# Designing a nanobody against a YCII-related protein

The target is a YCII-related domain-containing protein from Actinomycetes.

Target sequence: MAEYFLVTQIPGPAWDESRPRREQDGWDEHATFVDGLVNEGVVVFGGPVGDPDFGPALLVFHAENETEIRRCLAGDPWMETILIIEGIQPWSIWVGTPPG

Starting nanobody, numbered sequentially along the chain: QVQLVESGGGSVQAGGSLRLSCAASGVTEEIRFLGWFRQAPGKQREFVAAISLRDGTTYYADSVKGRFTITRDNAKNTMYLQMDSLKPEDTAVYYCNATQLLGNGRARQYWGQGTQVTVSS

Co-folded model of the target and the binder:
Amino acid sequence: MAEYFLVTQIPGPAWDESRPRREQDGWDEHATFVDGLVNEGVVVFGGPVGDPDFGPALLVFHAENETEIRRCLAGDPWMETILIIEGIQPWSIWVGTPPG
Amino acid sequence: QVQLVESGGGSVQAGGSLRLSCAASGVTEEIRFLGWFRQAPGKQREFVAAISLRDGTTYYADSVKGRFTITRDNAKNTMYLQMDSLKPEDTAVYYCNATQLLGNGRARQYWGQGTQVTVSS
Repeated sequence: MAEYFLVTQIPGPAWDESRPRREQDGWDEHATFVDGLVNEGVVVFGGPVGDPDFGPALLVFHAENETEIRRCLAGDPWMETILIIEGIQPWSIWVGTPPG
Repeated sequence: QVQLVESGGGSVQAGGSLRLSCAASGVTEEIRFLGWFRQAPGKQREFVAAISLRDGTTYYADSVKGRFTITRDNAKNTMYLQMDSLKPEDTAVYYCNATQLLGNGRARQYWGQGTQVTVSS
């Protein structure tokens, strides 16, 4: 049964701090890939936290488990280069209704 | 203060090898990655390779996978980039780099002065 997860991504070893997020190498391919995960219903929503140009990213996944999340993200050209996964946390929604 | 000093650059014919060294000082527990970037004239600086100080995981740009190997000697606070099967497109200034992850999830990077690598055909 699918559950909700908070996935935190932080700058990885290929991140260049002299350039904002949308100017890192391969931004268009990354954005297209993440839009695809949204269209498939695996990612509910997400985006940068704090500073939109230089801060970490948070994605809300609706998935079976952590293994599926890592498999889905492995297709992102930014994964394990520009961004790395800092954490994957199960998220129990006790109040409110997930967007979407 | 993190300080990084590169050495080992030079000229070599295509197909040859070079080994770059980076002596690092002032490395604190907040430094997550040590690595290499390069910049050819008129081009943007690009990622080459890195090693995680947390767990030793290595990372490589697609253009260098299988030809370059990054290693670290903790006892000497030195990082190495072994470059084999060099091609003219590897010609660049190579920069040693350290990445600090800040409490707000941003990165701060420290850079060496650079060492020239020239690969002639």

All structures and binding outcomes here are computed predictions rather than measurements.

## Along CDR3

Problem: The starting nanobody, our first working design, receives R108K and Q109S. Its Arg108 grazes target Glu17, while Gln109 packs against Glu17 and hydrogen-bonds to the backbone there and at Trp15. How does the design rank?

Solution: About level, so neither mutation is kept. Ser109 holds Glu17 but releases Trp15. Framework links to target Asp16 and Arg19 go, perhaps offset by new CDR2 contacts with Ile84 and Glu86.

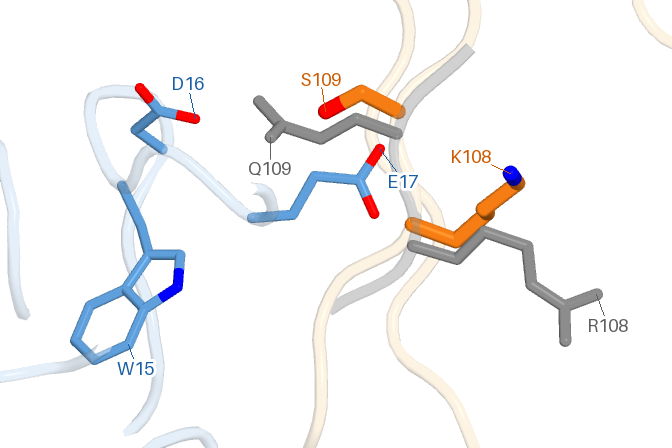
Q109S and R108K near target Trp15, Asp16 and Glu17, with old side chains gray, new ones orange and target residues blue. Only one of the repeated predictions is pictured each time, with dashes for its possible hydrogen bonds; the text follows the consensus of the predictions, so the two can differ.

Problem: Binder Asn104 brushes target Pro56, and Arg108 brushes Glu17. What do N104F and R108K do?

Solution: The design ranks far lower. Phe104 only skims target Gly55 and Pro56, and binder Ala107 leaves Pro11. Since R108K was tolerated before, the ring is the likelier cause.

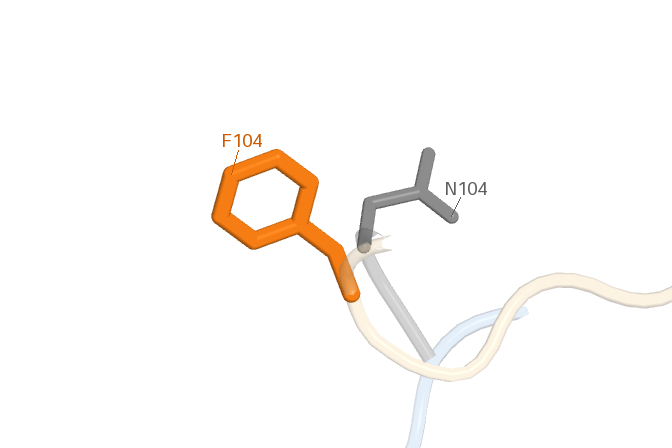
N104F, with no target residue close enough to draw.

Problem: Binder Arg54 has no steady partner, and Gly105 lies lightly against target Ile10, Pro11 and Phe54 through Pro56. What follows from R54L and G105H?

Solution: The rank holds, and the working design stays. Leu54 finds no partner, while His105 packs against target Ile10, Pro56 and Glu86 without evident benefit.

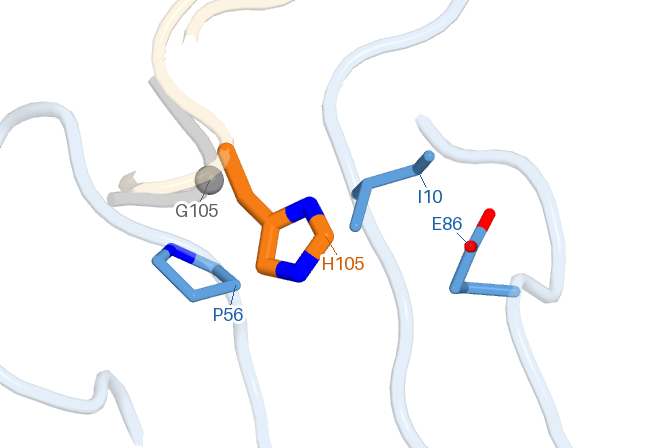
G105H with target Ile10, Pro56 and Glu86.

## Around target Pro11 and Pro13

Problem: Binder Phe33 rests on target Gly12, Pro13 and Ile84, and Gln109 holds Trp15 and Glu17. How do F33V and Q109R fare?

Solution: They rank far lower, and the nanobody cannot be placed with confidence. Valine may be too small to cover that nonpolar patch, though Arg109 could share the blame.

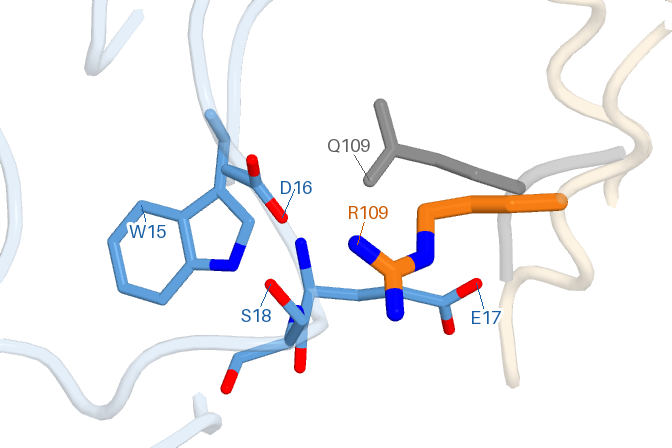
Q109R near target Trp15 through Ser18, with the designs superimposed.

Problem: Binder Phe33 and Ala50 both pack against target Pro13. What happens with F33Y and A50V?

Solution: The design ranks much lower and docks differently. Both positions leave Pro13: Tyr33 lies on target Glu80 and Ile84, and Val50 just reaches Glu80. The added bulk may crowd the proline.

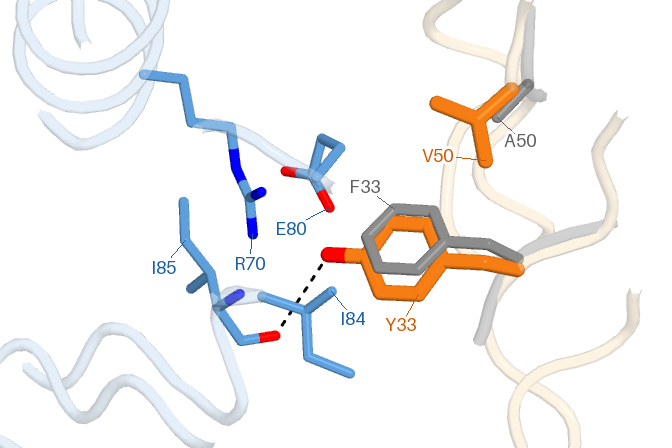
F33Y and A50V near target Arg70, Glu80, Ile84 and Ile85, with the designs superimposed.

Problem: Binder Arg32 forms a salt bridge with target Glu86, and Ala107 sits on Pro11. Where do R32Y and A107F place the design?

Solution: Far lower. Uncharged Tyr32 has no steady partner, and Phe107 still packs only on Pro11. Lost charge pairing, an oversized ring or both could be responsible.

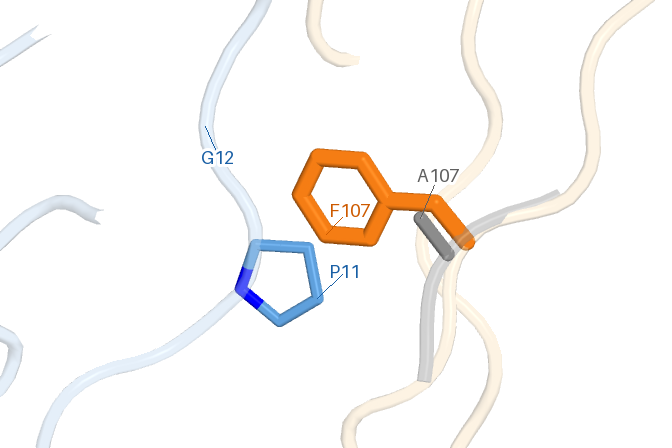
A107F beside target Pro11 and Gly12.

## Beside target Trp15 and Glu17

Problem: G105I replaces the binder glycine that skims target Pro11 and Pro56, and Q109R replaces the glutamine bonded to Trp15 and Glu17. What results?

Solution: This design ranks far lower. Arg109 bridges to Glu17 and bonds to the Pro13 and Trp15 backbone, but Ile105 makes only glancing contact. The framework loses target Ala14, Asp16 and Arg19, suggesting that the bulkier residues shift the fit.

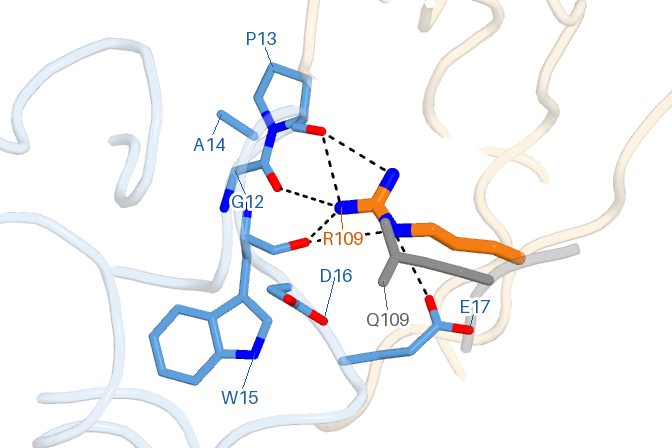
Q109R with target Gly12 through Glu17.

Problem: Binder Arg32 pairs with target Glu86, and Gln109 bonds to Trp15 and Glu17. How do R32H and Q109I compare?

Solution: They rank lower. Histidine, shorter and mostly neutral, loses Glu86, and Ile109 packs on Glu17 without hydrogen bonding. A new bond from binder Trp111 to Glu17 apparently cannot compensate.

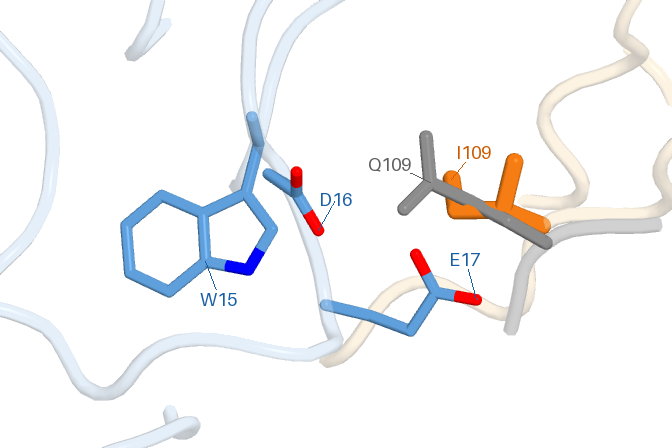
Q109I beside target Trp15, Asp16 and Glu17.

Problem: Binder Thr99 has no steady target contact, whereas Gln109 engages Trp15 and Glu17. What comes of T99K with Q109S?

Solution: The pair ranks higher and becomes the working design. Lys99 lays its long chain against target Gly12 and Pro13, bonds to the Trp15 backbone and forms a salt bridge with Glu17. Ser109 hydrogen-bonds to Glu17, and Ala107 now packs there too. Q109S brought no gain alongside R108K, so lysine probably contributes most, perhaps using room that serine frees.

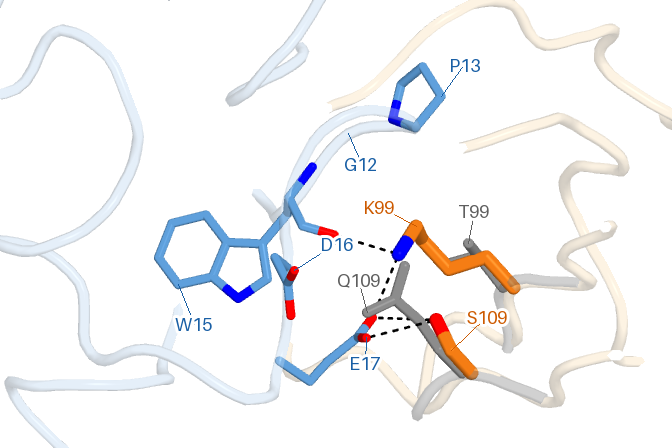
T99K and Q109S with target Gly12, Pro13, Trp15, Asp16 and Glu17.

Problem: In this working design, Ala50 touches target Pro13 and Ser109 bonds to Glu17. What about A50E and S109N?

Solution: The design ranks far lower, with no reliable docking position. A charged glutamate against nonpolar Pro13 is a plausible cause, but the mutations are not separated.

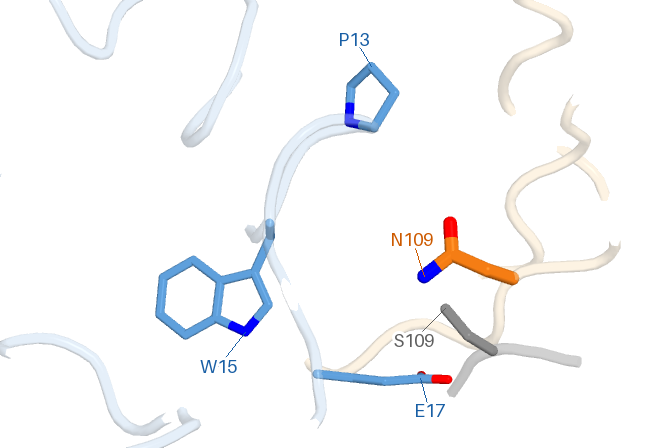
S109N near target Pro13, Trp15 and Glu17.

## Target Ile10 and its neighbors

Problem: Binder Arg54 lacks a steady partner, and Leu101 grazes target Ile10 and Pro11. How does the design respond to R54K and L101I?

Solution: It ranks higher, and both mutations are carried forward. Ile101 packs against Ile10, where its branched shape may fit better, and Lys54 brushes target Glu86. Binder Arg32 regains Glu86 and Tyr59 gains Ile84, while framework contacts with Ala14 and Arg19 lapse. Neither mutation can be credited alone.

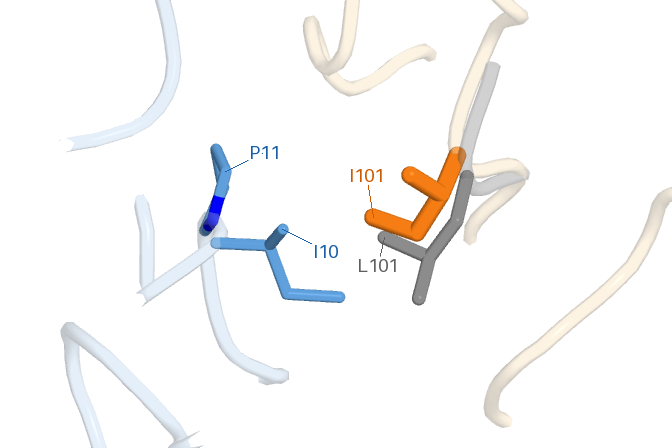
L101I with target Ile10 and Pro11.

Problem: Binder Ala50 meets target Pro13, and Tyr59 spans Pro13, Glu80 and Ile84. What is the effect of A50V and Y59H?

Solution: The design ranks much lower. Val50 stays on Pro13, but the smaller His59 keeps only Glu80. Lost nonpolar packing probably matters, and valine may add crowding.

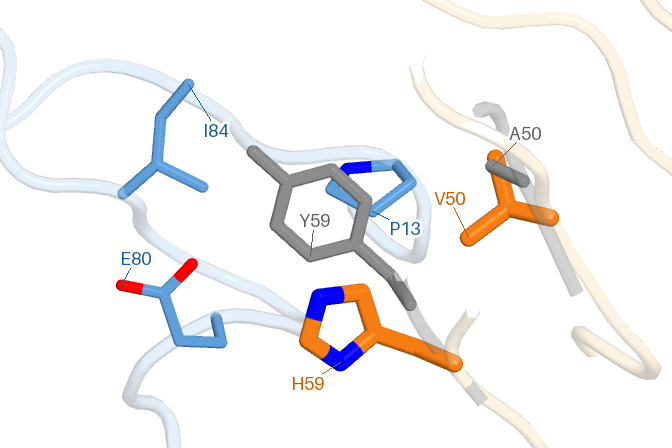
A50V and Y59H with target Pro13, Glu80 and Ile84.

Problem: Binder Ile101 lies on target Ile10, and Ala107 on Pro11 and Glu17. Where do I101K and A107H rank?

Solution: Lower. Lys101 leaves Ile10, His107 only skims its partners, and binder Phe33 and Lys99 lose target Gly12. Larger, more polar residues seem to loosen this packing.

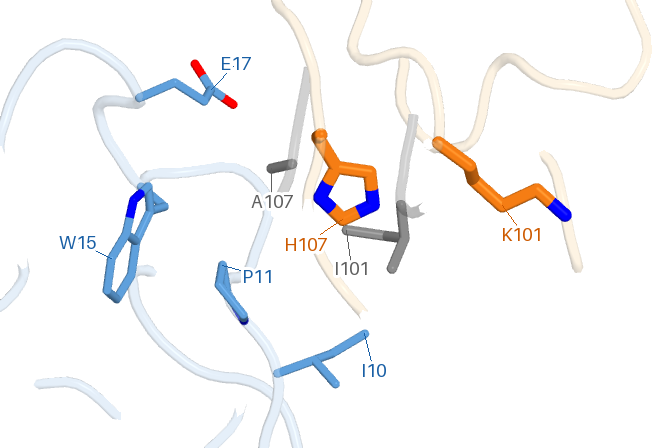
I101K and A107H near target Ile10, Pro11, Trp15 and Glu17.

## From target Phe54 to Glu17

Problem: Binder Glu30 has no steady contact, while Arg106 pairs with target Asp51 and packs on Phe54. What do E30I and R106T change?

Solution: The rank barely moves, and neither is adopted. Ile30 has no partner either, and Thr106 keeps Phe54 without the salt bridge, which therefore looks dispensable.

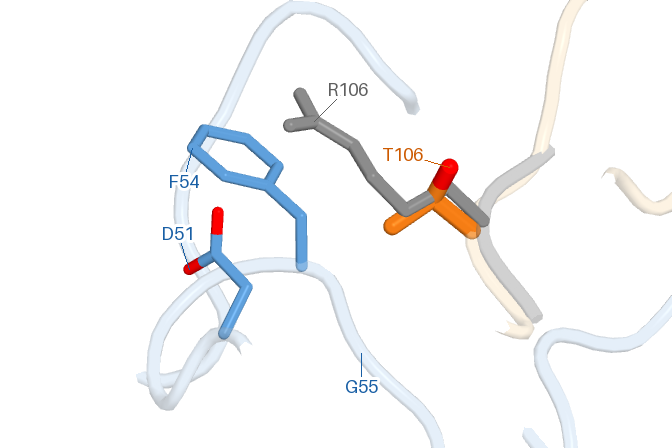
R106T near target Asp51, Phe54 and Gly55.

Problem: Binder Gly105 skims target Pro11, Phe54 and Pro56, and Ser109 bonds to Glu17. How do G105M and S109K perform?

Solution: They rank far lower, although Met105 packs on target Ile10 and Pro56, and Lys109 bridges to Asp16 and Glu17. These contacts do not explain the fall, though Lys109 might compete with binder Lys99.

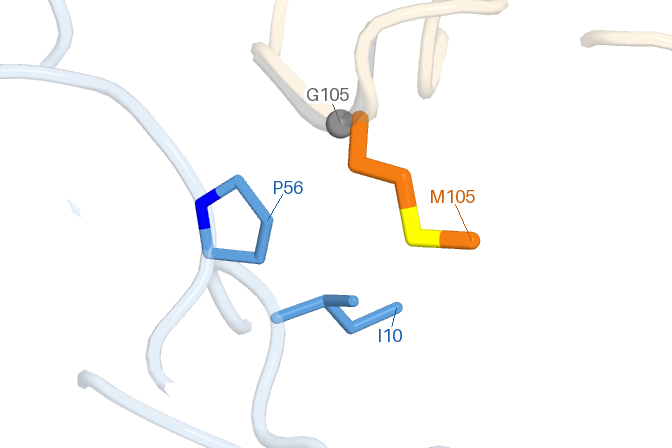
G105M with target Ile10 and Pro56.

Problem: Binder Tyr59 covers target Pro13, Glu80 and Ile84, and Ala107 touches Pro11 and Glu17. What happens with Y59H and A107W?

Solution: The design ranks lower despite some new contacts. His59 keeps Pro13 and bonds to the Glu80 backbone but loses Ile84, and Trp107 retains only Pro11. Binder Lys99 leaves Gly12 and Ile101 leaves Ile10, so tryptophan may displace CDR3.

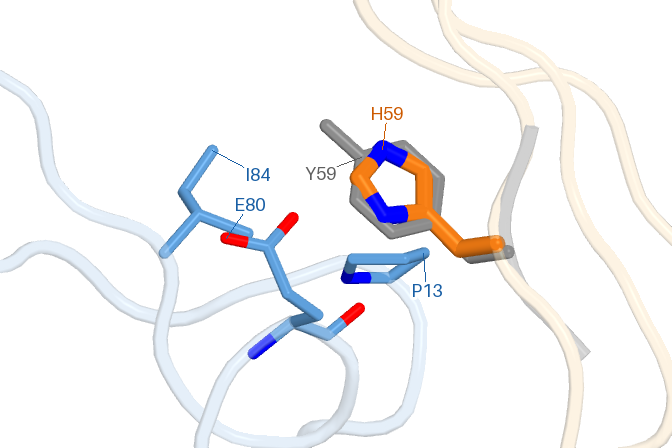
Y59H with target Pro13, Glu80 and Ile84.

Problem: Binder Arg108 grazes target Glu17, and Ser109 hydrogen-bonds to it. How do R108K and S109N rank?

Solution: They rank lower. Lys108 drifts away, and Asn109 bonds to and packs on Glu17, but binder Lys99 loses its salt bridge there. Asparagine may be displacing a more useful partner.

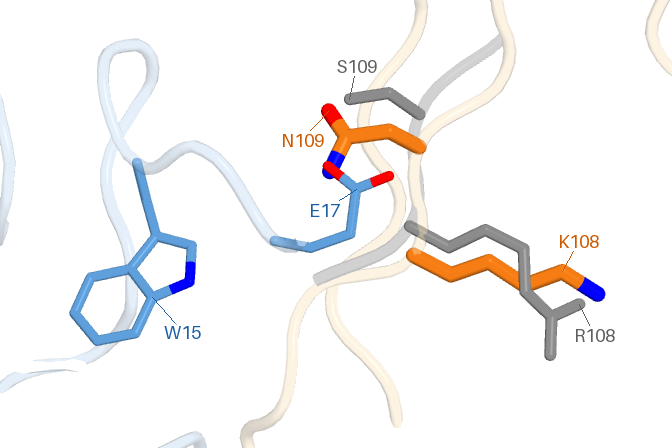
R108K and S109N near target Trp15 and Glu17.

## What the target asks of a binder

The best design carries R54K, T99K, L101I and Q109S. It ranks higher than the start, and its interface is predicted with confidence.

Final sequence: QVQLVESGGGSVQAGGSLRLSCAASGVTEEIRFLGWFRQAPGKQREFVAAISLKDGTTYYADSVKGRFTITRDNAKNTMYLQMDSLKPEDTAVYYCNAKQILGNGRARSYWGQGTQVTVSS

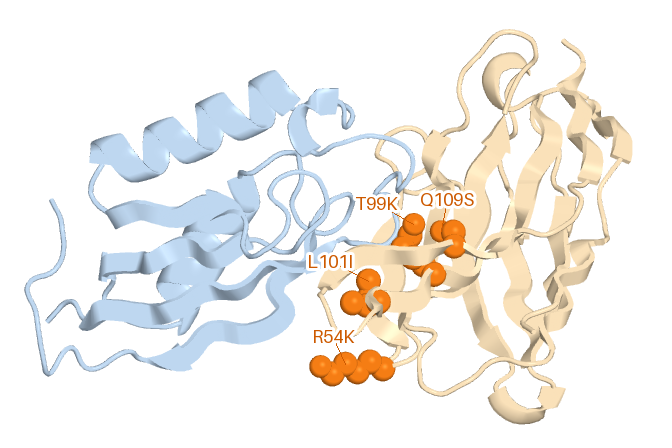
The final complex, with the target pale blue, the binder pale orange and side chains that differ from the start as orange spheres.

The predictions favor nonpolar cover for target Pro13 and its surroundings, from binder Phe33, Phe47, Tyr59 and a small Ala50. They also favor Ile101 on target Ile10, a small Ala107 on Pro11, and a positive Arg32 facing Glu86. At target Glu17, the preferred arrangement is a long, positive Lys99 with a small, polar Ser109 beside it. Binder positions 30, 54 and 106 appear more tolerant.

Because mutations came in pairs, individual penalties remain inferences. The predictions argue against enlarging binder positions 50 and 107, shrinking the rings at 33 and 59, removing the charge at 32, or placing a long, positive residue at 109. Bulky nonpolar residues at 104 and 105 also appear only in lower-ranking designs.